Student: What makes this binding site a hard chemical problem? The target is a corrinoid adenosyltransferase from the Parcubacteria group, and the site mixes greasy and aromatic helix faces, charges of both signs, and a loop with exposed backbone. Here is the target sequence: MYWTGKGDDGRTKLYNSPAGCRIPKSSRIVEALGSLDEVNSYLGLAKALSREQKLDLESFVNFLQEQLFILQAELAGAEKTVTKESLRKMESELYIFSQKIPQIKSFSIPGGTVLSAHFDVARTMARRAEREIVALRDDKEKALGEKSYAFLNRLSSACFILARYVNSVLGVSEAAPKYDA
And here is the 63-residue minibinder we start from: GDDDDGGSAEDQRAAYRAALEVQRRVGRPLTSEQMQKAMQFWLAFDGNVDLAYRIQLIYLEEQ

Folding the sequences together gives this model.
């Protein structure tokens, strides 16, 4: 827990803030922490559903959640950051998933299965969290390590391919968008 | 006959442009098969050219 229950006055304490120093719960850093917590919790939902459907996704989703906890700690001021080794592991896993799906000829309309829809929602939540965190850097309020930004950039793409993978394994075709109508 | 899907054709053209950028980052010409893989990775990862490039490097190492 990077916040304490002592936030009832609408303020909270970051991990490395000076003793007695608190910031408003509505601060942009607190908003970004909440967005990361939402992605992490939502991946937990998708993980539980994948287990119920006997899909072997738990290890990779656990890995994503572990990196999200590192990001949350780093954003809150801890001296933790995403490592090169973690990014390599992520890339290796994503390559493996790309070998397990049929050749993709177009982007897909979300909603093939319930589980794939959840991963597509997680994708959009990850994109929002990334924008909030990049805005903190661009406004010079808080900067993360380069590998942490790389992880954030790849996270929505990981959710994307997991949605496609789930539909493929469950035998559901996905419709291509119609741009010319 | 040609069963052209306007959405699929547009995505394929965008994927080809992305594969050209991947080739530029790799720093050498890609074969037709390798270009096709770069296009597939770009589509598979939601149009993320940075990730498609990293995945292409893994694919090329396996060749």
């Amino acid at each position: 827990m990077y916040w304490t229950g002592k936030g009832d006055d609408g303020r909270t304490k970051l991990y490395n803030s000076p003793a007695g120093c608190r910031i408003p719960k509505s601060s942009r850093i607190v908003e970004a922490l909440g967005s990361l917590d939402e992605v992490n919790s939502y991946l937990g939902l998708a993980k539980a559903l994948s287990r119920e459907q006997k899909l072997d996704l738990e290890s990779f989703v656990n890995f994503l959640q572990e990196q999200l906890f590192i990001l949350q700690a780093e954003l809150a001021g801890a001296e933790k950051t995403v490592t090169k080794e973690s990014l390599r592991k992520m890339e290796s896993e994503l390559y493996i998933f790309s070998q397990k799906i049929p050749q993709i000829k177009s982007f897909s309309i979300p909603g093939g299965t319930v589980l794939s829809a959840h991963f597509d929602v997680a994708r959009t939540m990850a994109r929002r969290a990334e924008r909030e965190i990049v805005a903190l850097r661009d406004d010079k309020e808080k900067a993360l390590g380069e590998k942490s930004y790389a992880f954030l950039n790849r996270l929505s793409s990981a959710c994307f391919i997991l949605a496609r993978y789930v539909n493929s394994v469950l035998g559901v075709s996905e419709a291509a968008p119609k741009y010319d109508a | 006959g040609d069963d052209d899907d306007g959405g699929s054709a547009e995505d394929q053209r965008a994927a080809y442009r992305a594969a050209l950028e991947v080739q530029r980052r790799v720093g050498r010409p890609l074969t037709s098969e390798q270009m096709q893989k770069a296009m597939q990775f770009w589509l598979a990862f939601d149009g993320n050219v940075d990730l498609a490039y990293r995945i292409q490097l893994i694919y090329l190492e396996e060749q």

Tutor: A binder has to satisfy all of that at once. Structures and binding calls alike come from computation here, not from experiment. In the starting model, binder helix 1 meets the target's loop at K105, S106 and F107. Helix 2 covers that loop and the helix residues Y95, L94 and S98. Helix 3 runs along the target's E91 and Y95. Between helices 2 and 3, the binder's D46 pairs with the target's R123 and R127, and N48 hydrogen-bonds at N153 and S157.

Student: Take D4L, in the loop before helix 1, with A44K in helix 2. Which describes this design better, a stronger binder than the parent sequence or a weaker one?

Tutor: A weaker one, predicted by a large margin. D4 has no steady target contact, and A44 only grazes the target's I101, I104, F160 and I161. The model can't place the variant confidently, so its new contacts can't be read, and the old ones don't explain so large a drop. The parent sequence stays as it was.

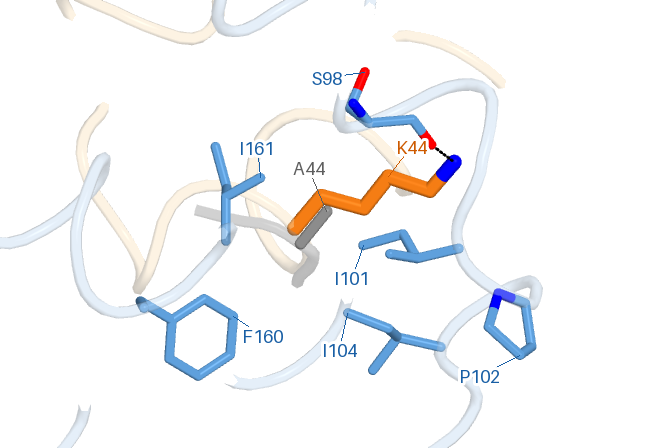
Close-up of A44K near the target's S98, I101, I104, F160 and I161, with the old side chain in gray, the new one in orange and target residues in blue. Only one of the repeated predictions is pictured each time, with dashes for its possible hydrogen bonds; the text follows the consensus of the predictions, so the two can differ.

Student: Should I prioritize L43F in helix 2 with Y59F in helix 3?

Tutor: No, deprioritize it; predicted binding falls. F43 keeps L43's neighbors, the target's I104, K105, S106 and F107. F59, however, has only a slight touch on the target's Y95, where Y59 rested firmly. The binder's unchanged D11 also loses its contacts with S106 and Y179. Perhaps the larger ring at 43 shifts the fit, but the pair can't be separated. The parent sequence stands.

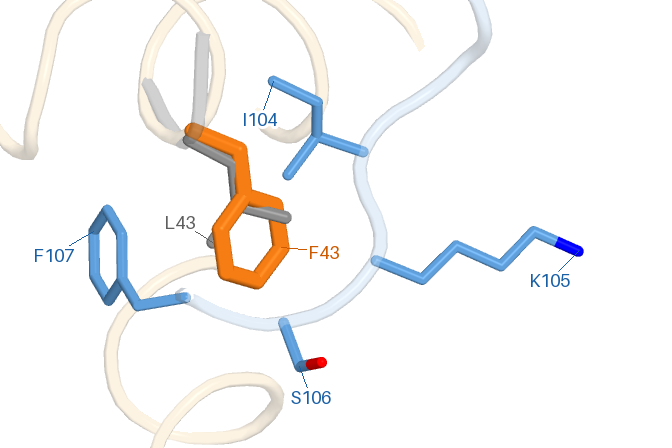
Close-up of L43F beside the target's I104, K105, S106 and F107.

Student: W42R and F45L both change aromatic residues in helix 2. Does this design weaken or strengthen binding?

Tutor: It weakens it, and the predicted loss is large. In the parent sequence, W42 covers the target's F107. F45 sits among L94, S98, S157 and I161, and its own backbone hydrogen-bonds to S157. The variant has no reliable modelled placement. A plausible reason is that a charged arginine is a poor substitute for an aromatic ring against F107, though F45L may share the blame. Neither substitution is kept.

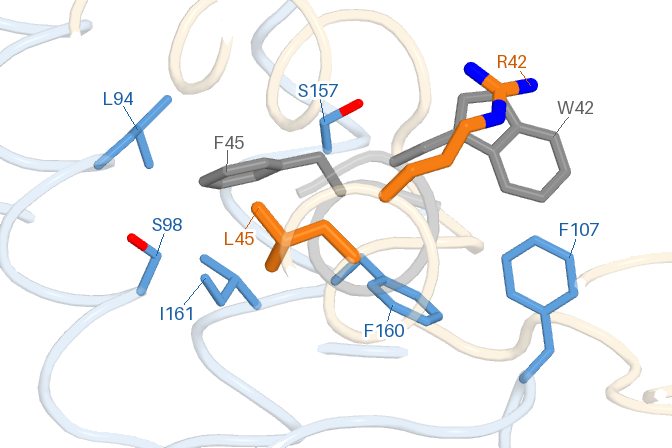
W42R and F45L laid onto the earlier design's pose, near the target's L94, F107, S157 and I161.

Student: Would R54M with I58A, both in helix 3, give me a better binder than I have now?

Tutor: No, a much worse binder is predicted. R54 forms a salt bridge with the target's E91, despite sitting close to the like-charged R154. I58 rests against E91 and Y95. Methionine has no charge to offer E91, and alanine is much smaller than isoleucine, so both losses may matter. The model gives no trustworthy arrangement for the variant, and we keep the parent sequence.

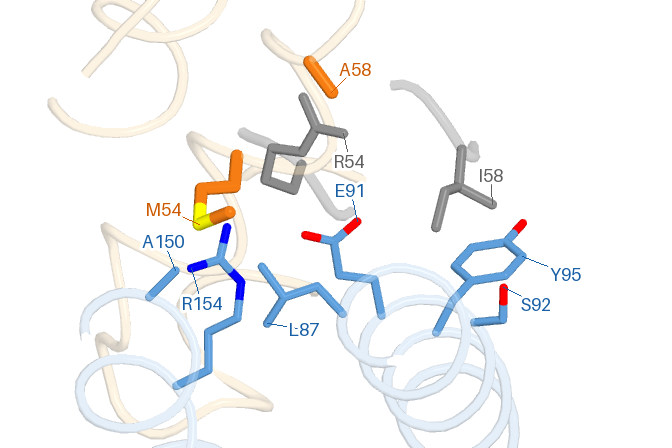
R54M and I58A laid onto the earlier design's pose, near the target's E91, Y95 and R154.

Student: Next, G7D at the start of helix 1, with R54H and E62P in helix 3. Does this reduce the binder's affinity?

Tutor: Yes, predicted affinity seems to decrease, and by a lot. G7 lightly brushes the target's P177 and Y179, R54 pairs with E91, and E62 both hydrogen-bonds to and lies against Y95. Proline fits poorly within a helix, which may be part of the trouble. With three substitutions and an uncertain pose, no single culprit emerges. The parent sequence is unchanged.

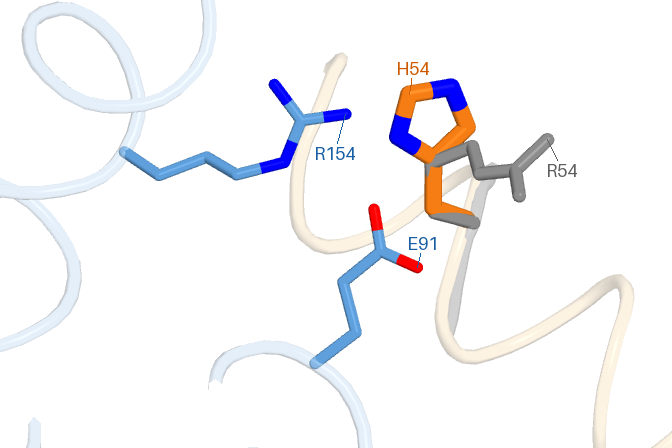
R54H laid onto the earlier design's pose, near the target's E91 and R154.

Student: Should I expect a boost from Q12K in helix 1, L43V in helix 2 and L51A in helix 3?

Tutor: No, expect a steep decline, by prediction. Q12's side chain hydrogen-bonds to the backbone of the target's K105. L43 covers I104 through F107, and L51 fills space by L94 and R154. Valine and alanine are both smaller than leucine, so lost packing is a reasonable suspicion. The variant's own contacts are too uncertain to confirm it. None of the three carries forward.

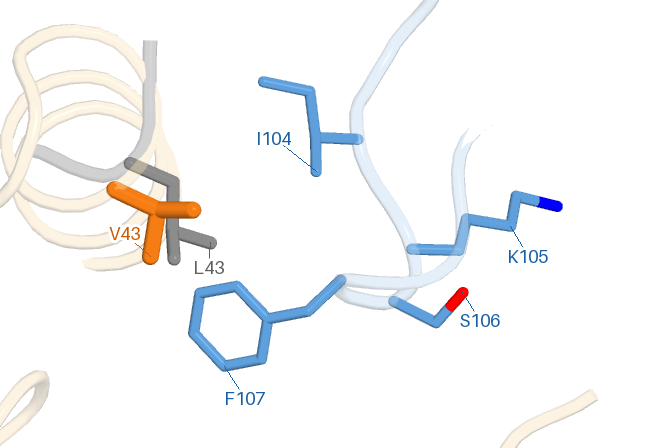
Close-up of L43V beside the target's I104, K105, S106 and F107.

Student: Now S8E in helix 1 with E62K near the end of helix 3. Stronger binder or weaker?

Tutor: A stronger one, according to the prediction. S8 had a hydrogen bond to the backbone of the target's K105; E8 instead lies along K105 and S106. K62 gives up E62's hydrogen bond to Y95 but still rests against that ring. An acidic side chain beside a lysine is a sensible charge match, though the pair was tested together. Both substitutions enter the parent sequence.

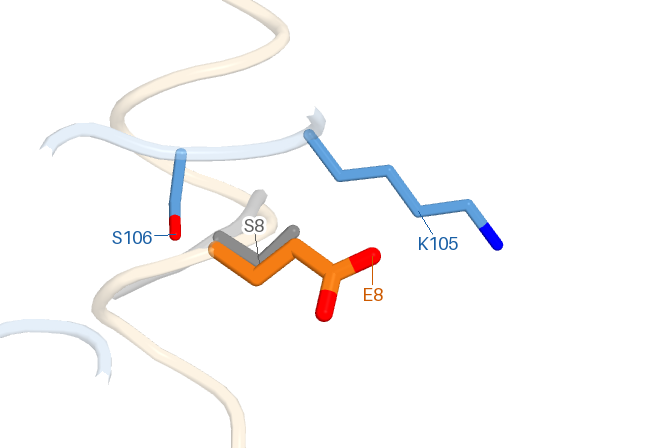
Close-up of S8E beside the target's K105 and S106.

Student: From that new parent sequence, should I prioritize E8Y with L43E?

Tutor: No, deprioritize it; predicted binding falls sharply. E8 lies along the target's K105 and S106, while L43 touches those two plus I104 and F107. The likely problem is a charged glutamate replacing a greasy leucine beside I104 and F107, but E8Y also removes a negative charge near K105. The modelled pose isn't dependable enough to decide. The parent sequence keeps E8 and L43.

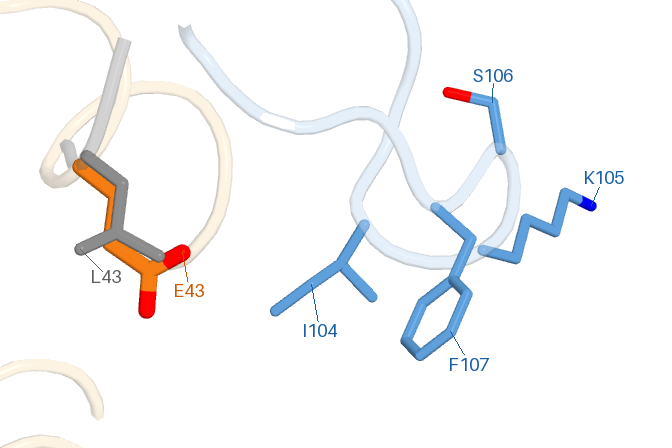
Close-up of L43E beside the target's I104, K105, S106 and F107.

Student: D4L in the first loop, D11A in helix 1 and Q56T in helix 3: weaken or strengthen?

Tutor: They strengthen it, the prediction says. That is surprising, because D11 hydrogen-bonds to Y179 and to the backbone of F107, while A11 keeps only contact with S106. Positions 4 and 56 have no steady target contact before or after. Elsewhere, the binder's E10 loses Y179, and Q40 loses I104. The contacts don't explain this gain, and no one substitution can claim it. All three join the parent sequence.

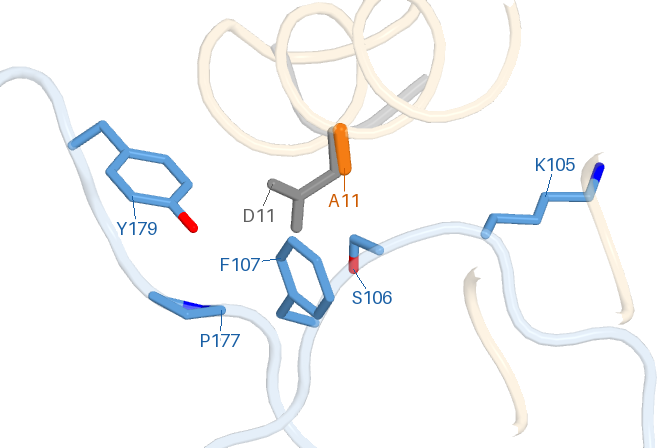
Close-up of D11A near the target's S106, F107 and Y179.

Student: A44K returns, now with L57E in helix 3. Would this give me a better binder than I have now?

Tutor: Yes, a better binder is predicted. K44's side chain hydrogen-bonds to the backbone of the target's S98 and I101 and lies against both, plus I104. A44 had only grazed this area. Position 57 makes no steady target contact either way. Lysine's length and polarity plausibly suit the exposed backbone, though L57E may contribute too. A44K was in a losing design earlier, so its company and background matter. Both substitutions are carried forward.

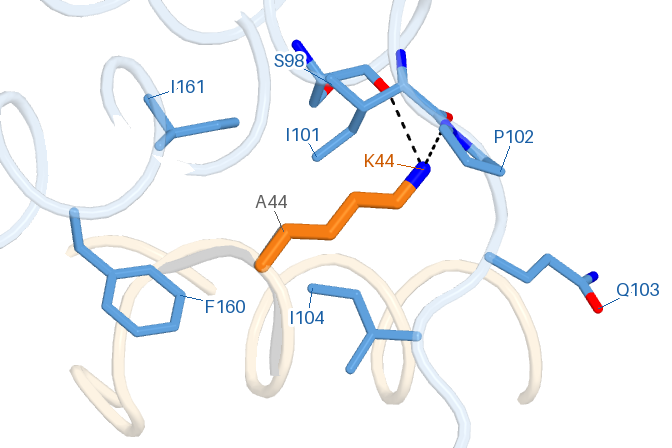
Close-up of A44K near the target's S98, I101 and I104.

Student: What about E8R and Q12S in helix 1, with F41R in helix 2? Does that reduce affinity?

Tutor: Yes, predicted affinity seems to decrease greatly. R8 only skims the target's K105 and S106, S12 loses the hydrogen bond to K105's backbone, and R41 has a faint touch on Y95 where F41 rested against Y95 and S98. Arginine beside a lysine sets like charges together, a likely penalty, but all three sites lose contact. The parent sequence holds.

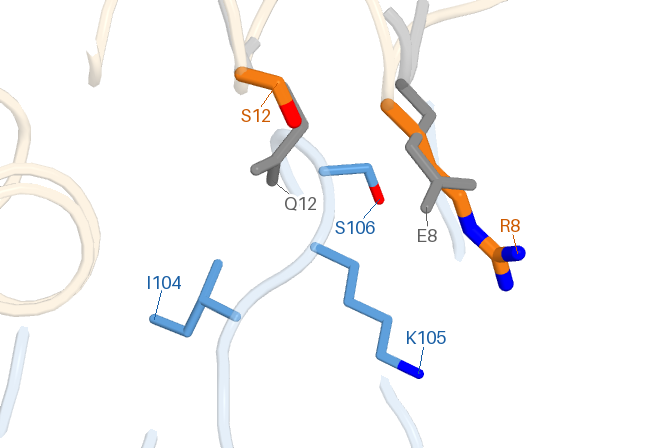
Close-up of E8R and Q12S near the target's I104, K105 and S106.

Student: Should I expect a boost from D46Y, in the loop after helix 2, with L51E in helix 3?

Tutor: No, a large decline is expected from the model. D46 has a salt bridge with the target's R123 and touches F160. Y46 reaches F107, R123 and F160, but without the salt bridge. E51 leaves L94 and R154, touches S157 and comes close to the like-charged E91. Poor charge matching at both positions is the simplest inference. Neither substitution is adopted.

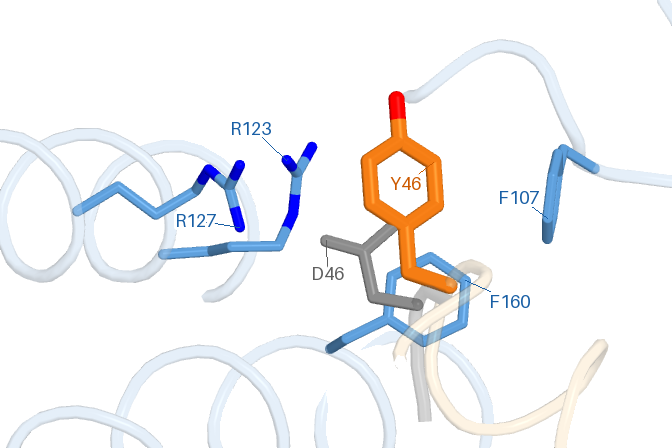
Close-up of D46Y near the target's F107, R123 and F160.

Student: Consider E8D in helix 1 with Q36K and K44R in helix 2. A stronger binder than the parent sequence, or a weaker one?

Tutor: A weaker one, by prediction. D8 hydrogen-bonds to the target's S106 but no longer lies along K105. R44 keeps the hydrogen bond to S98's backbone and loses the one to I101's. Position 36 has no steady target contact in either version. Keeping the charge at 8 and 44 evidently isn't enough; aspartate's shorter reach may be one reason. The parent sequence remains.

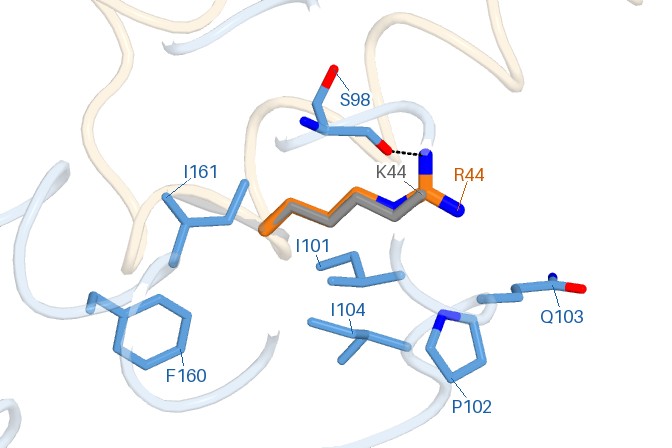
Close-up of K44R near the target's S98, I101 and I104.

Student: Should I prioritize E8A and A11V in helix 1 with K44L in helix 2?

Tutor: No, deprioritize it; binding is predicted to fall. A8 leaves the target's K105 and S106, with only a light touch on Y179. V11 meets F107 but not S106. L44 still lies against S98, I101 and I104, and adds I161, yet it has no hydrogen bonds. Losing polar groups at 8 and 44 may outweigh the added grease. The parent sequence is kept.

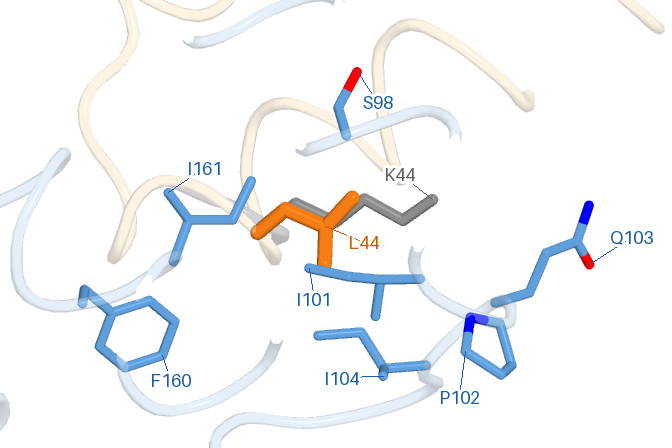
Close-up of K44L near the target's S98, I101, I104 and I161.

Student: Does Q12E in helix 1 with N48L in the loop before helix 3 weaken or strengthen binding?

Tutor: It weakens it, with a large predicted loss. N48's side chain hydrogen-bonds to N153, including its backbone, and to S157 on the target. Leucine's side chain can't form hydrogen bonds, a likely cost here. Q12E also alters the group that meets K105's backbone, so the blame is shared. The variant's placement is unreliable, and both original residues stay.

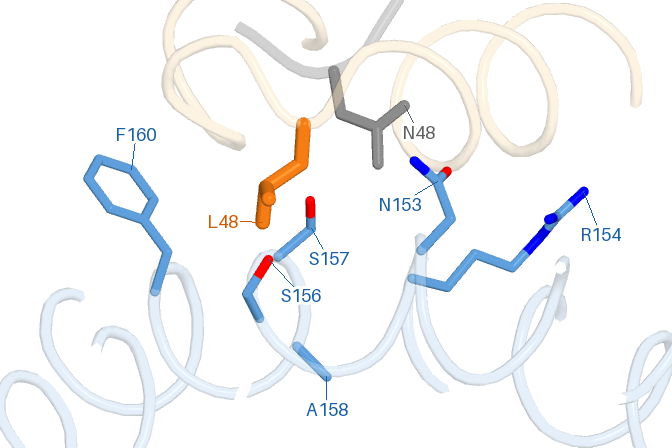
N48L laid onto the earlier design's pose, near the target's N153, S157 and F160.

Student: E8D and K44R again, this time without Q36K. Would that give me a better binder than I have now?

Tutor: No, a far worse binder is predicted. D8 now both hydrogen-bonds to and touches the target's S106, but still misses K105. R44 again keeps S98's backbone and loses I101's. So Q36K wasn't needed for the earlier loss. The contacts don't show why this version falls further. The parent sequence retains E8 and K44.

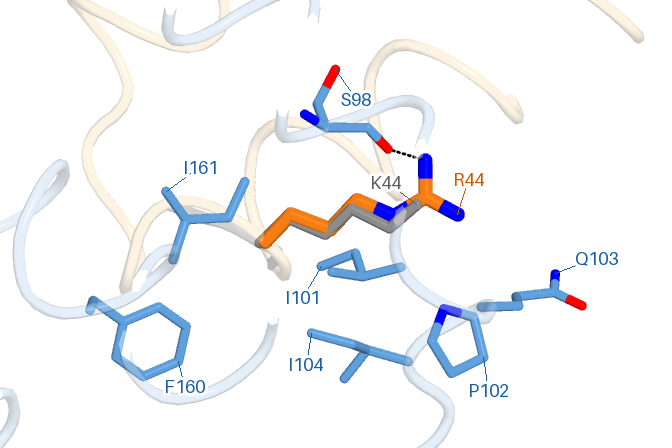
Close-up of K44R near the target's S98, I101 and I104, in the design without Q36K.

Student: How about A11D in helix 1, E33K in helix 2 and R54E in helix 3? Does this reduce affinity?

Tutor: Yes, predicted affinity seems to drop heavily. A11 rests against the target's S106 and F107, E33 has no steady contact, and R54 pairs with E91. R54E places a negative charge where the partner is already negative, so repulsion is a natural suspicion. The pose is too uncertain to test that or to clear A11D. Nothing carries forward.

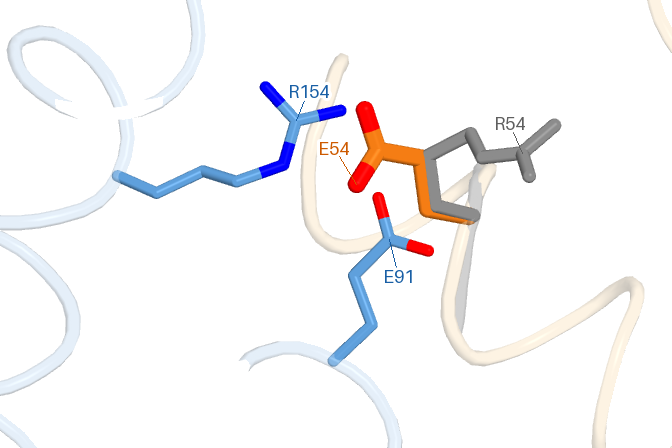
R54E laid onto the earlier design's pose, near the target's E91 and R154.

Student: And Q12H in helix 1, K44F in helix 2 and D46Y in the following loop: should I expect a boost?

Tutor: No, expect a marked decline, on the model's evidence. H12 has no steady target contact. F44 touches S98, I101, I104 and I161 but loses both backbone hydrogen bonds. Y46 again trades the salt bridge with R123 for contact with F107, R123 and F160. The binder's unchanged R54 also loses its salt bridge with E91. Added aromatic surface apparently doesn't repay the lost polar pairings. The parent sequence is untouched.

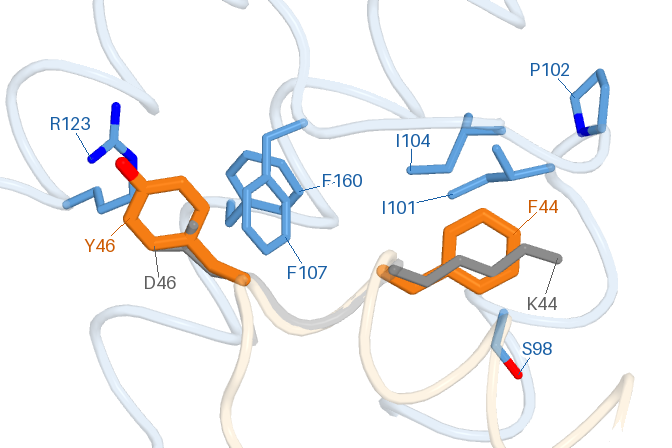
Close-up of K44F and D46Y near the target's S98, I104, F107, R123 and F160.

Student: Which design is the overall best, then?

Tutor: The parent sequence as it stood after A44K and L57E. It carries D4L, S8E, D11A, A44K, Q56T, L57E and E62K, and it is predicted to bind far more strongly than the starting design. Its sequence is: GDDLDGGEAEAQRAAYRAALEVQRRVGRPLTSEQMQKAMQFWLKFDGNVDLAYRITEIYLEKQ

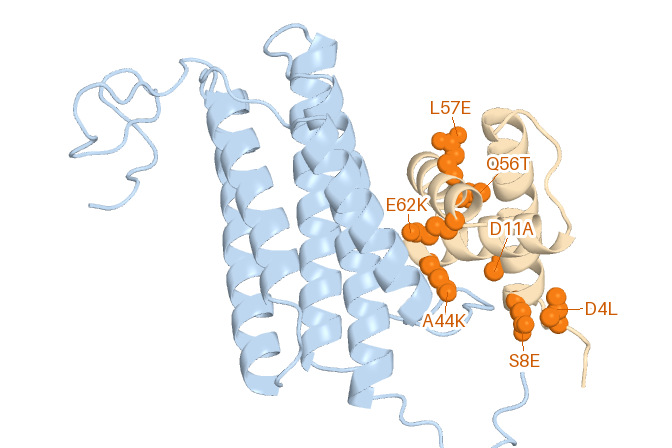
The whole final complex, with the target in pale blue, the binder in pale orange and the side chains that differ from the start as orange spheres.

Student: What does this target want from a binder?

Tutor: The predictions favor three things. First, greasy or aromatic side chains at F41, W42, L43, F45, L51, I55, I58 and Y59, facing the target's L94, Y95, I104 and F107. Charged replacements at 41, 42, 43 and 51 all sat in losing designs, as did smaller ones at 43, 51 and 58.

Second, matched charges: R54 for E91, D46 for R123, and probably E8 beside K105. Every replacement tried for R54, D46 or E8 lost, even the shorter acid at 8.

Third, polar side chains that reach exposed backbone: Q12 at K105, K44 at S98 and I101, and N48 at N153. At 44, arginine, leucine and phenylalanine all fell short of lysine. Position 62 accepts lysine against Y95, while proline there came with a loss.

Avoid like charges near E91 or K105, and avoid swapping a polar pairing for bulk alone. Hold these lessons loosely: every design combined substitutions, A44K both lost and won, and the gain that included D11A remains unexplained.